A protein surface that mixes hydrophobic side chains with polar groups poses a chemical problem: a binder has to displace water from both and make up for any hydrogen bonds lost along the way. Here that surface spans strands, helices and loops of the Streptococcus N-acetylglucosamine-1-phosphate uridyltransferase / glucosamine-1-phosphate N-acetyltransferase. Every structure and binding effect described here is a computational prediction, not a measurement.

Target sequence: MSNYAIILAAGKGTRMKSDLPKVLHKVAGISMLEHVFRSVGAIQPEKTVTVVGHKAELVEEVLAGQTEFVTQSEQLGTGHAVMMTEPILEGLSGHTLVIAGDTPLITGESLKNLIDFHINHKKCGYYLDC

Starting minibinder, 87 residues: QRNIIVAGSDGGAMSIAGKKALVILALEPGLPPVRVEMDVDESMSVEEIIKKAEKKIKKNFKKSLSKKQYKKALRIARKQIREYFNQ

A model of the two together, with the target as the first chain:
Amino acid sequence: MSNYAIILAAGKGTRMKSDLPKVLHKVAGISMLEHVFRSVGAIQPEKTVTVVGHKAELVEEVLAGQTEFVTQSEQLGTGHAVMMTEPILEGLSGHTLVIAGDTPLITGESLKNLIDFHINHKKCGYYLDC
Amino acid sequence: QRNIIVAGSDGGAMSIAGKKALVILALEPGLPPVRVEMDVDESMSVEEIIKKAEKKIKKNFKKSLSKKQYKKALRIARKQIREYFNQ
């Protein structure tokens, strides 16, 4: 079974007063986007696609060579951002993780738990409804 | 078929698989995340799902969290559940 990841990094971020996109602000020495990318590594995605838009060149520089990129030219929401990845991900089977690039506290273990939860839900267990 | 959605914001993440939902709330660096599993179905409104999650957080975590952490957990859970259904 294959895993895929979509990292949402197209927006300015709410409540930011600088021109630097929120995902590029640093927490503990590296950007929020870098924290998220490291956490995504825990699910060993076959493909990772980072959706860029606002200040796309700055965002692309941080993860250059580590992810594919697609551009969301108009800020039309998360569903639209996911649609921009279709040239890369359409027709692929497996589980897709969609994660915001500005959530550095979510750990790789938590992301694995979410995928495992989805897989295990179809399995009869001690306390699960079959 | 591709089926997992996680919409991070302030440290919340969520997935629904069948009749079960898992909500994970990362409140602080180094603190174990708050994990909420609950039964859901298609007849439930988003607000009903939020209230169910809030009740589980209160029951299972209110005494182990500081007042500030508890309020944050409720806020993040509410936001994450709304984001999950509004995508």

Each step changes binder residues in the parent, meaning the best design so far.

## Step 1: L22E, I24V

In the binder's third strand, L22 rests on target L114 and F117, and I24 on target S110 and L114. If you make L22E and I24V, predicted binding goes down, so the parent stays. E22 keeps both neighbours, while V24 loses target S110. A carboxylate against hydrophobic side chains is probably costly, though the shorter valine may contribute.

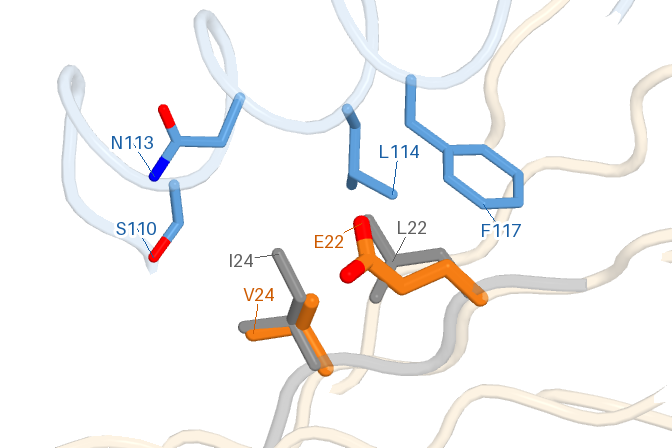
L22E and I24V near target S110, L114 and F117, with old side chains gray, new ones orange and target residues blue. Only one of the repeated predictions is pictured each time, with dashes for its possible hydrogen bonds; only those that persist from model to model count as bonds in the text.

## Step 2: R2K, A17L, L27D

Binder R2 hydrogen-bonds to target T96 and the backbone of target L89 and L92. A17 meets target F117, H118 and H121, and L27 grazes target L105. The R2K/A17L/L27D variant is predicted to bind much worse and is dropped. No reliable complex emerges, so lost arginine bonds and crowding at position 17 are only possibilities.

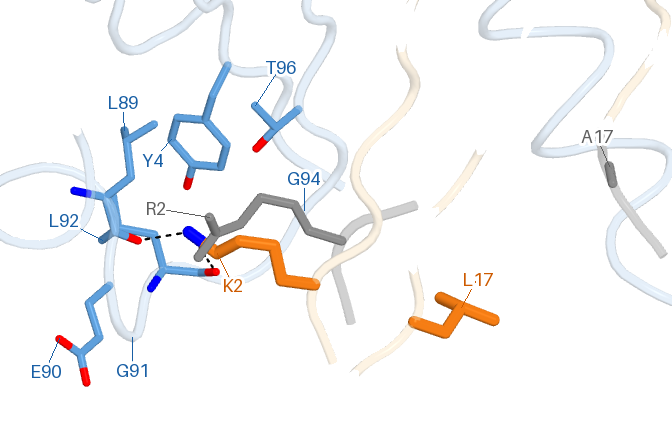
R2K and A17L, with target L89, L92 and T96.

## Step 3: S9T, G18L

These loop positions have marginal contacts, S9 with target D102 and T103, and G18 with target H121. Predicted affinity (S9T, G18L): a steep decline from the parent, which is retained. The variant cannot be placed with confidence. The old contacts explain little, although the loop may need glycine's backbone freedom.

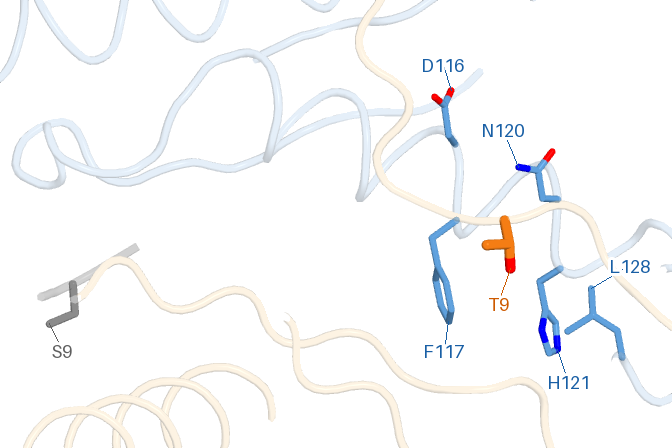
S9T overlaid on the parent's pose, with target D116, F117, N120 and H121.

## Step 4: A21F, P29A

Binder A21 brushes target F117, and P29 lies against target L105. With A21F and P29A, the modelled interaction is undermined, and neither is kept. The binding geometry is uncertain; added bulk in the third strand or loss of proline's rigid ring could be responsible.

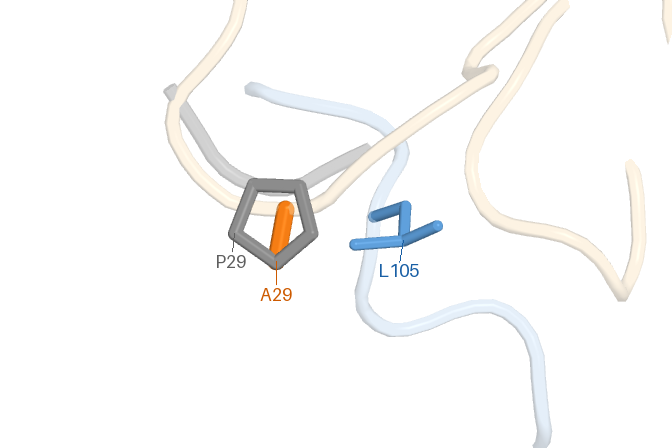
P29A overlaid on the parent's pose, with target L105.

## Step 5: I5E, L22D, A26G

In the binder's first strand, I5 lightly touches target T96 and V98. L22 covers target L114 and F117, and A26 meets target L105. If you make I5E, L22D and A26G, computed binding falls sharply, and the parent stands. No dependable pose remains. Putting two charges and a flexible glycine into strands that face hydrophobic residues plausibly harms both packing and folding.

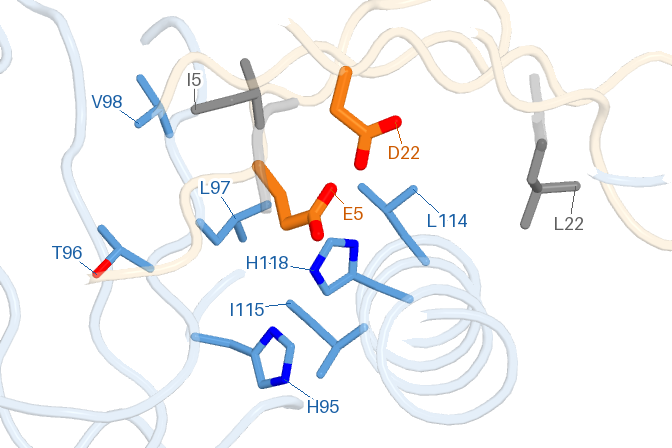
I5E and L22D, with target T96, L97, V98 and L114.

## Step 6: V6Q, S9P

Binder V6 only skims target V98, as S9 does target D102 and T103. The V6Q/S9P variant is predicted to bind about as well as the parent and is not adopted. P9 reaches target A100, I5 meets target L97, and the G8 backbone bonds to target T103. R2 loses its bonds to target L89 and T96, so gains and losses may cancel.

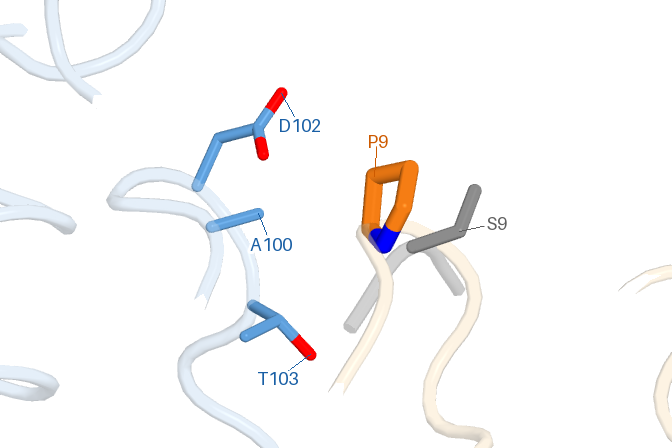
S9P with target A100, D102 and T103.

## Step 7: I4W, K58E

Just before the binder's first strand, I4 makes faint contact with target T96, V98 and H118. K58, in the binder's first helix, has no lasting target contact. Predicted affinity (I4W, K58E): a large improvement, making this the new parent.

W4 presses against target V82, T96 and V98. Nearby, I5 gains target L97, while the G8 backbone and S9 hydrogen-bond to target T103 and D102, respectively. The broad indole probably fills space that isoleucine leaves open and helps seat the strand, although its effect is not separated from that of K58E.

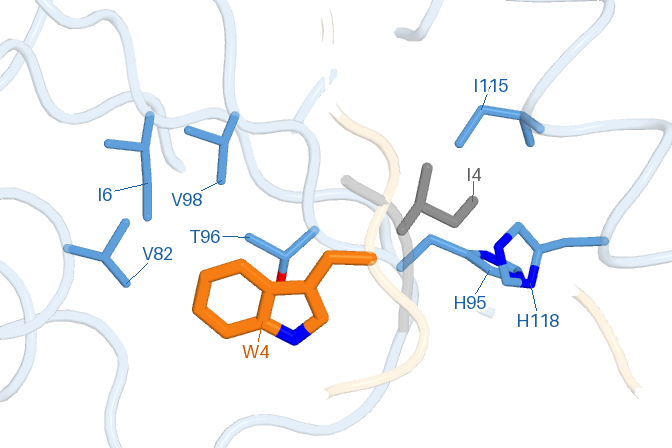
I4W with target V82, T96, V98 and H118.

## Step 8: A21E

Binder A21 sits at the fringe of target F117. Due to A21E, the predicted interaction is severely undermined, and the change is discarded. There is no trustworthy pose to explain why. Together with step 4, this suggests that the position suits a small nonpolar residue, perhaps for the binder's own fold.

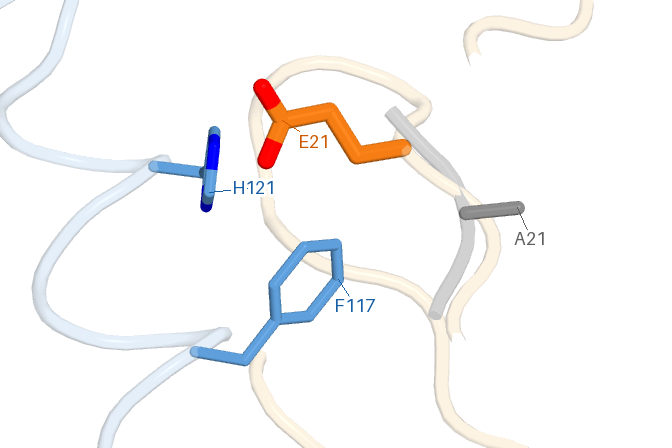
A21E overlaid on the parent's pose, with target F117 and H121.

## Step 9: N3D, I24K, A26V

Binder N3 contacts target H118, I24 contacts target S110 and L114, and A26 contacts target L105. If you make N3D, I24K and A26V, expected binding drops a long way, so the parent stays. The complex is poorly defined. Lysine's charge beside target L114 is one possible cause, and crowding at position 26 another.

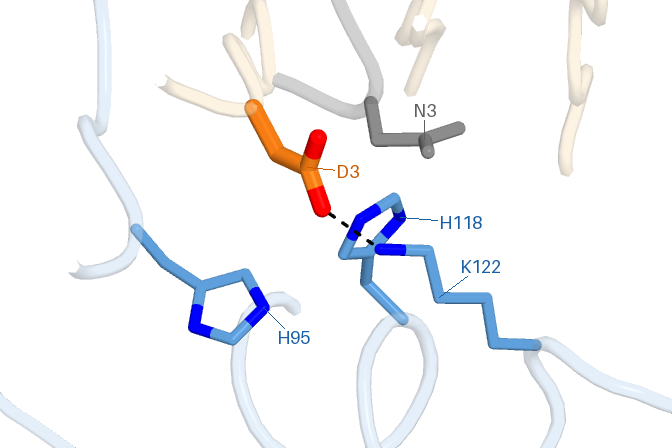
N3D with target H95, H118 and K122.

## Step 10: L22V, E37D

Binder L22 lies on target L114 and F117. In the fourth strand, E37 leans on target F117 and hydrogen-bonds to target H121. The L22V/E37D variant is predicted to bind far worse and is set aside. V22 keeps both partners, but D37 loses steady contact and S9 loses its bond to target D102. Shorter reach probably costs more than new contacts from binder G11 and S15 return.

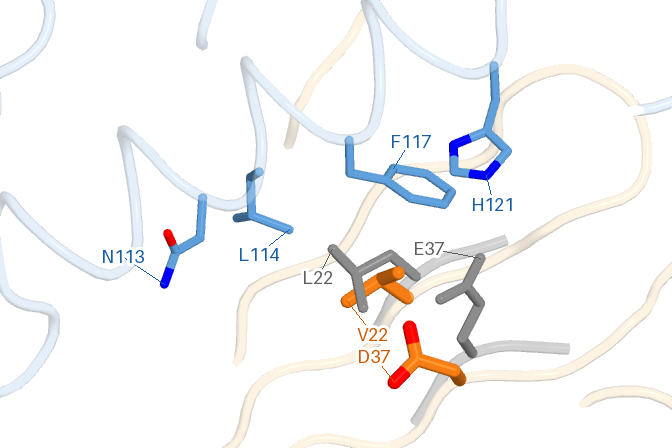
L22V and E37D with target L114, F117 and H121.

## Step 11: A7M, E37M, E83H

Binder A7 pairs backbone to backbone with target V98 and A100 and touches target I99 and I106. E37 engages target F117 and H121, while E83, in the binder's second helix, has no stable target partner. Predicted affinity (A7M, E37M, E83H): a large decline from the parent, which remains.

M7 meets target T78 and V98 but loses the bond to target A100. M37 loses the bond to target H121, and H83 just reaches target T78. Binder V6 replaces I5 in pairing with target V98, suggesting that the strand slips, possibly to accommodate M7.

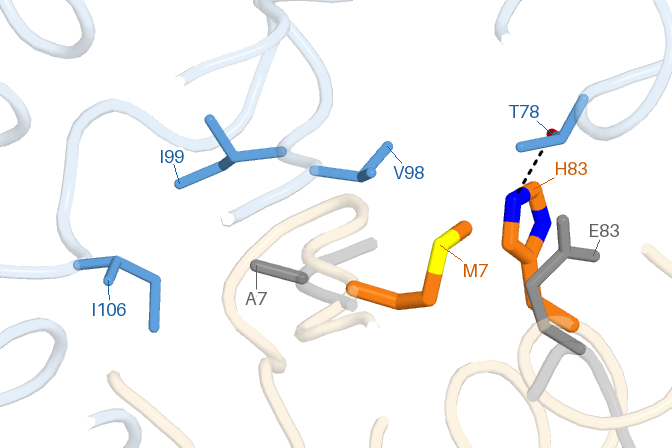
A7M and E83H with target T78, V98, I99 and I106.

## Step 12: K19G

K19 lies in a binder loop without persistent target contact. Due to K19G, the modelled interaction is reinforced, and the variant becomes the parent. G19 makes no steady contact either, and A17 loses target F117, so contacts do not explain the gain. Glycine may ease the turn between the second and third strands.

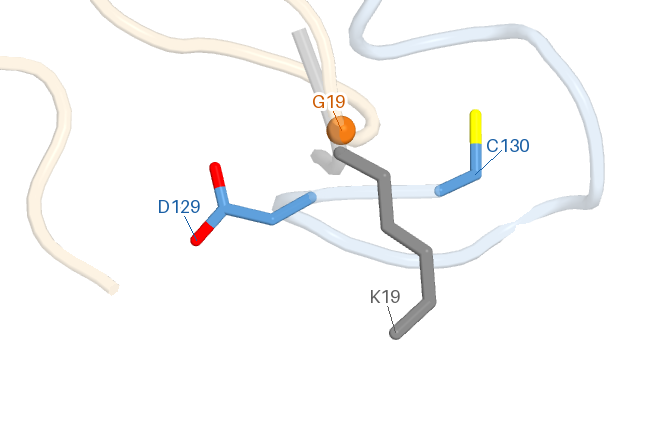
K19G with target D129 and C130.

## Step 13: V6Q, A21S, A26L

Binder V6 and A21 graze target V98 and F117, respectively, and A26 sits against target L105. If you make V6Q, A21S and A26L, predicted binding goes far down, and none is kept. The binder's placement is unresolved. Since V6Q is tolerated alongside S9P in step 6, suspicion falls mainly on replacing the two alanines.

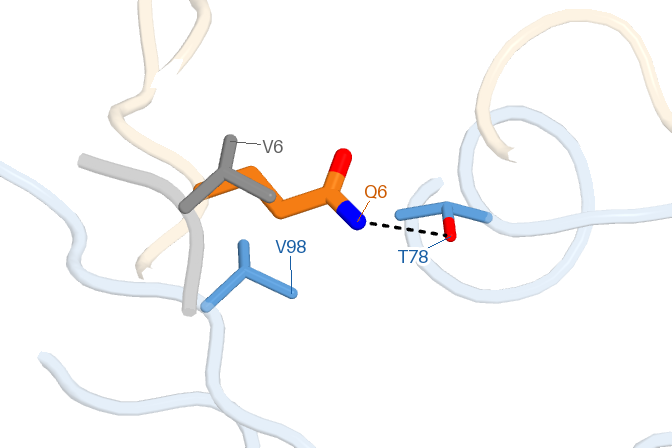
V6Q with target T78 and V98.

## Step 14: A13V, K20L, L22R

In the binder's second strand, A13 scarcely reaches target I106 and L114. K20 lies along target F117 and H121, and L22 along target L114 and F117. The A13V/K20L/L22R variant is computed to bind much worse and is dropped. V13 now meets target L114 and R22 adds a hydrogen bond to target N113, but L20 loses target H121, E37 loses target F117, and N3 loses its bond to target H118. The new bond may not repay those losses or the cost of charge on a hydrophobic patch.

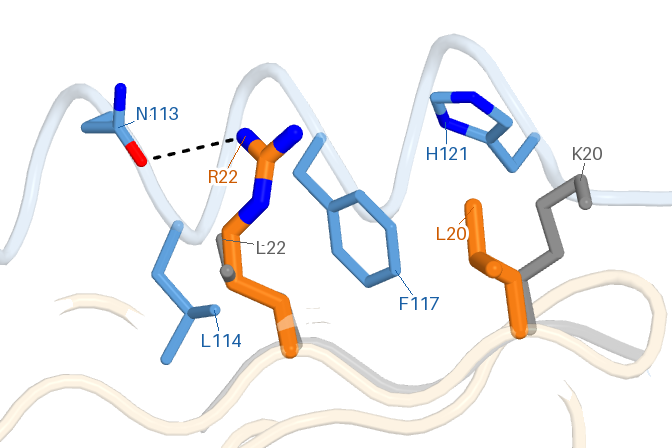
L22R and K20L with target N113, L114, F117 and H121.

## Step 15: V6W, S15A, Q87M

Binder V6 brushes target V98, S15 hydrogen-bonds to target H118, and the terminal Q87 rests on target T78. Predicted affinity (V6W, S15A, Q87M): an improvement over the parent, so all three carry forward.

W6 spreads across target L8, T78, V98 and I99. A15 trades the hydrogen bond for contact with target F117, and M87 touches target T78 and V98. Broader nonpolar burial probably outweighs N3's lost backbone pairing with target T96, but no single change can take the credit.

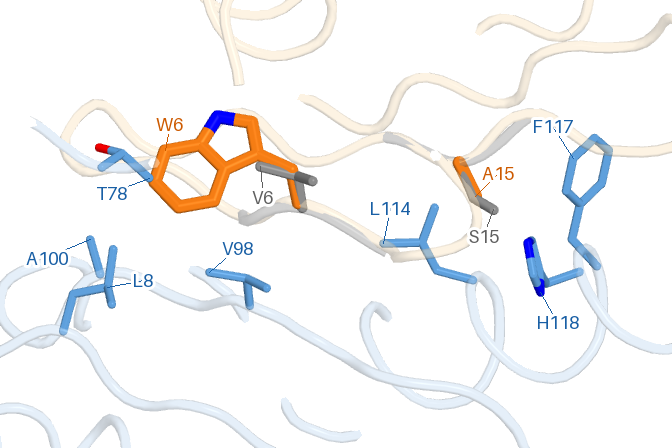
V6W and S15A with target L8, T78, V98, F117 and H118.

## Step 16: A17T

Binder A17 nestles against target H118 and H121. Due to A17T, the predicted interaction is weakened, and the parent is kept. T17 holds both contacts and adds target F117, so the contacts alone do not explain the decline. A site too tight for larger side chains would fit both this result and the A17L variant of step 2.

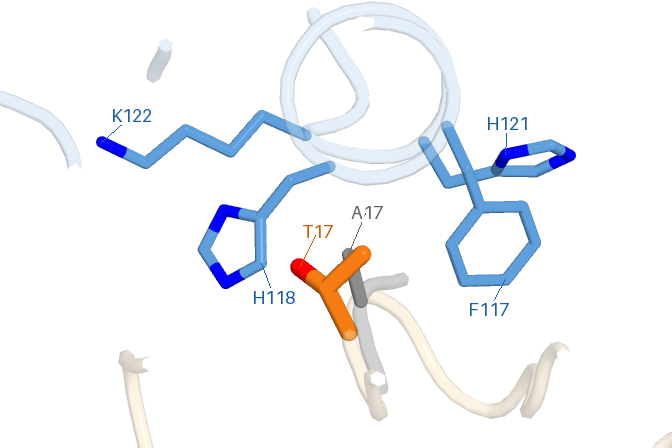
A17T with target F117, H118, H121 and K122.

## Step 17: A21P, E28R, P29L

Binder A21 skims target F117, while target L105 is touched lightly by binder E28 and more firmly by P29. If you make A21P, E28R and P29L, modelled binding falls steeply, and the parent stands. No credible pose is found. Proline lacks a backbone NH and may disrupt the third strand, though the loop changes could also matter.

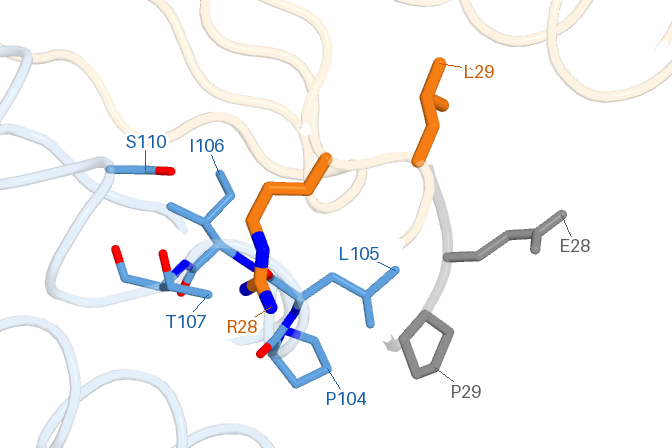
E28R and P29L overlaid on the parent's pose, with target P104, L105 and I106.

## What this target wants

The best design comes from step 15. It carries I4W, V6W, S15A, K19G, K58E and Q87M, and is predicted to bind far better than the start, with a confidently modelled interface.

Final sequence: QRNWIWAGSDGGAMAIAGGKALVILALEPGLPPVRVEMDVDESMSVEEIIKKAEKKIEKNFKKSLSKKQYKKALRIARKQIREYFNM

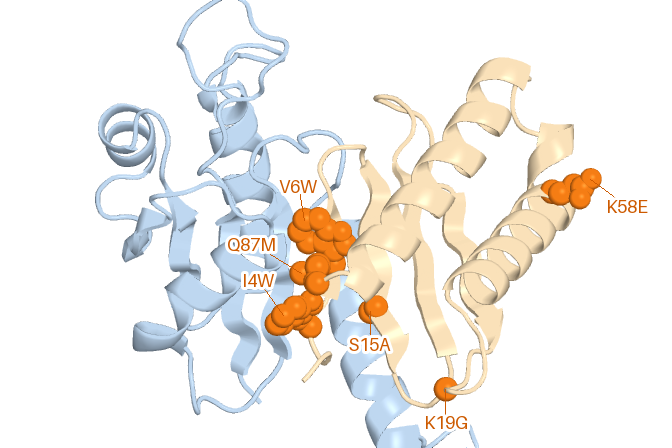
The whole final complex, with the target pale blue, the binder pale orange and side chains that differ from the start as orange spheres.

The predictions favor a binder strand that pairs with the target's own, with I5 and A7 making backbone hydrogen bonds across target T96, V98 and A100. Large aromatics at binder positions 4 and 6, joined by M87, cover the surface around target V98, although each arrives alongside other changes. Binder G8 and S9 add hydrogen bonds to target T103 and D102.

Against the target helix bearing L114, F117, H118 and H121, the favored binder has hydrophobic L22 and I24, small alanines at 15 and 17, and long side chains at K20 and E37. Binder A26 and P29 cover target L105. Alanine at 21 and glycine at 19 are favored despite little direct contact, perhaps because they support the fold.

The predictions argue against charge at binder positions 5, 21, 22 and 24, extra bulk at 7, 17, 21 and 26, and shortening 22 and 37. Of these, only A21E and A17T are tested alone, so the other warnings are inferences from combined changes.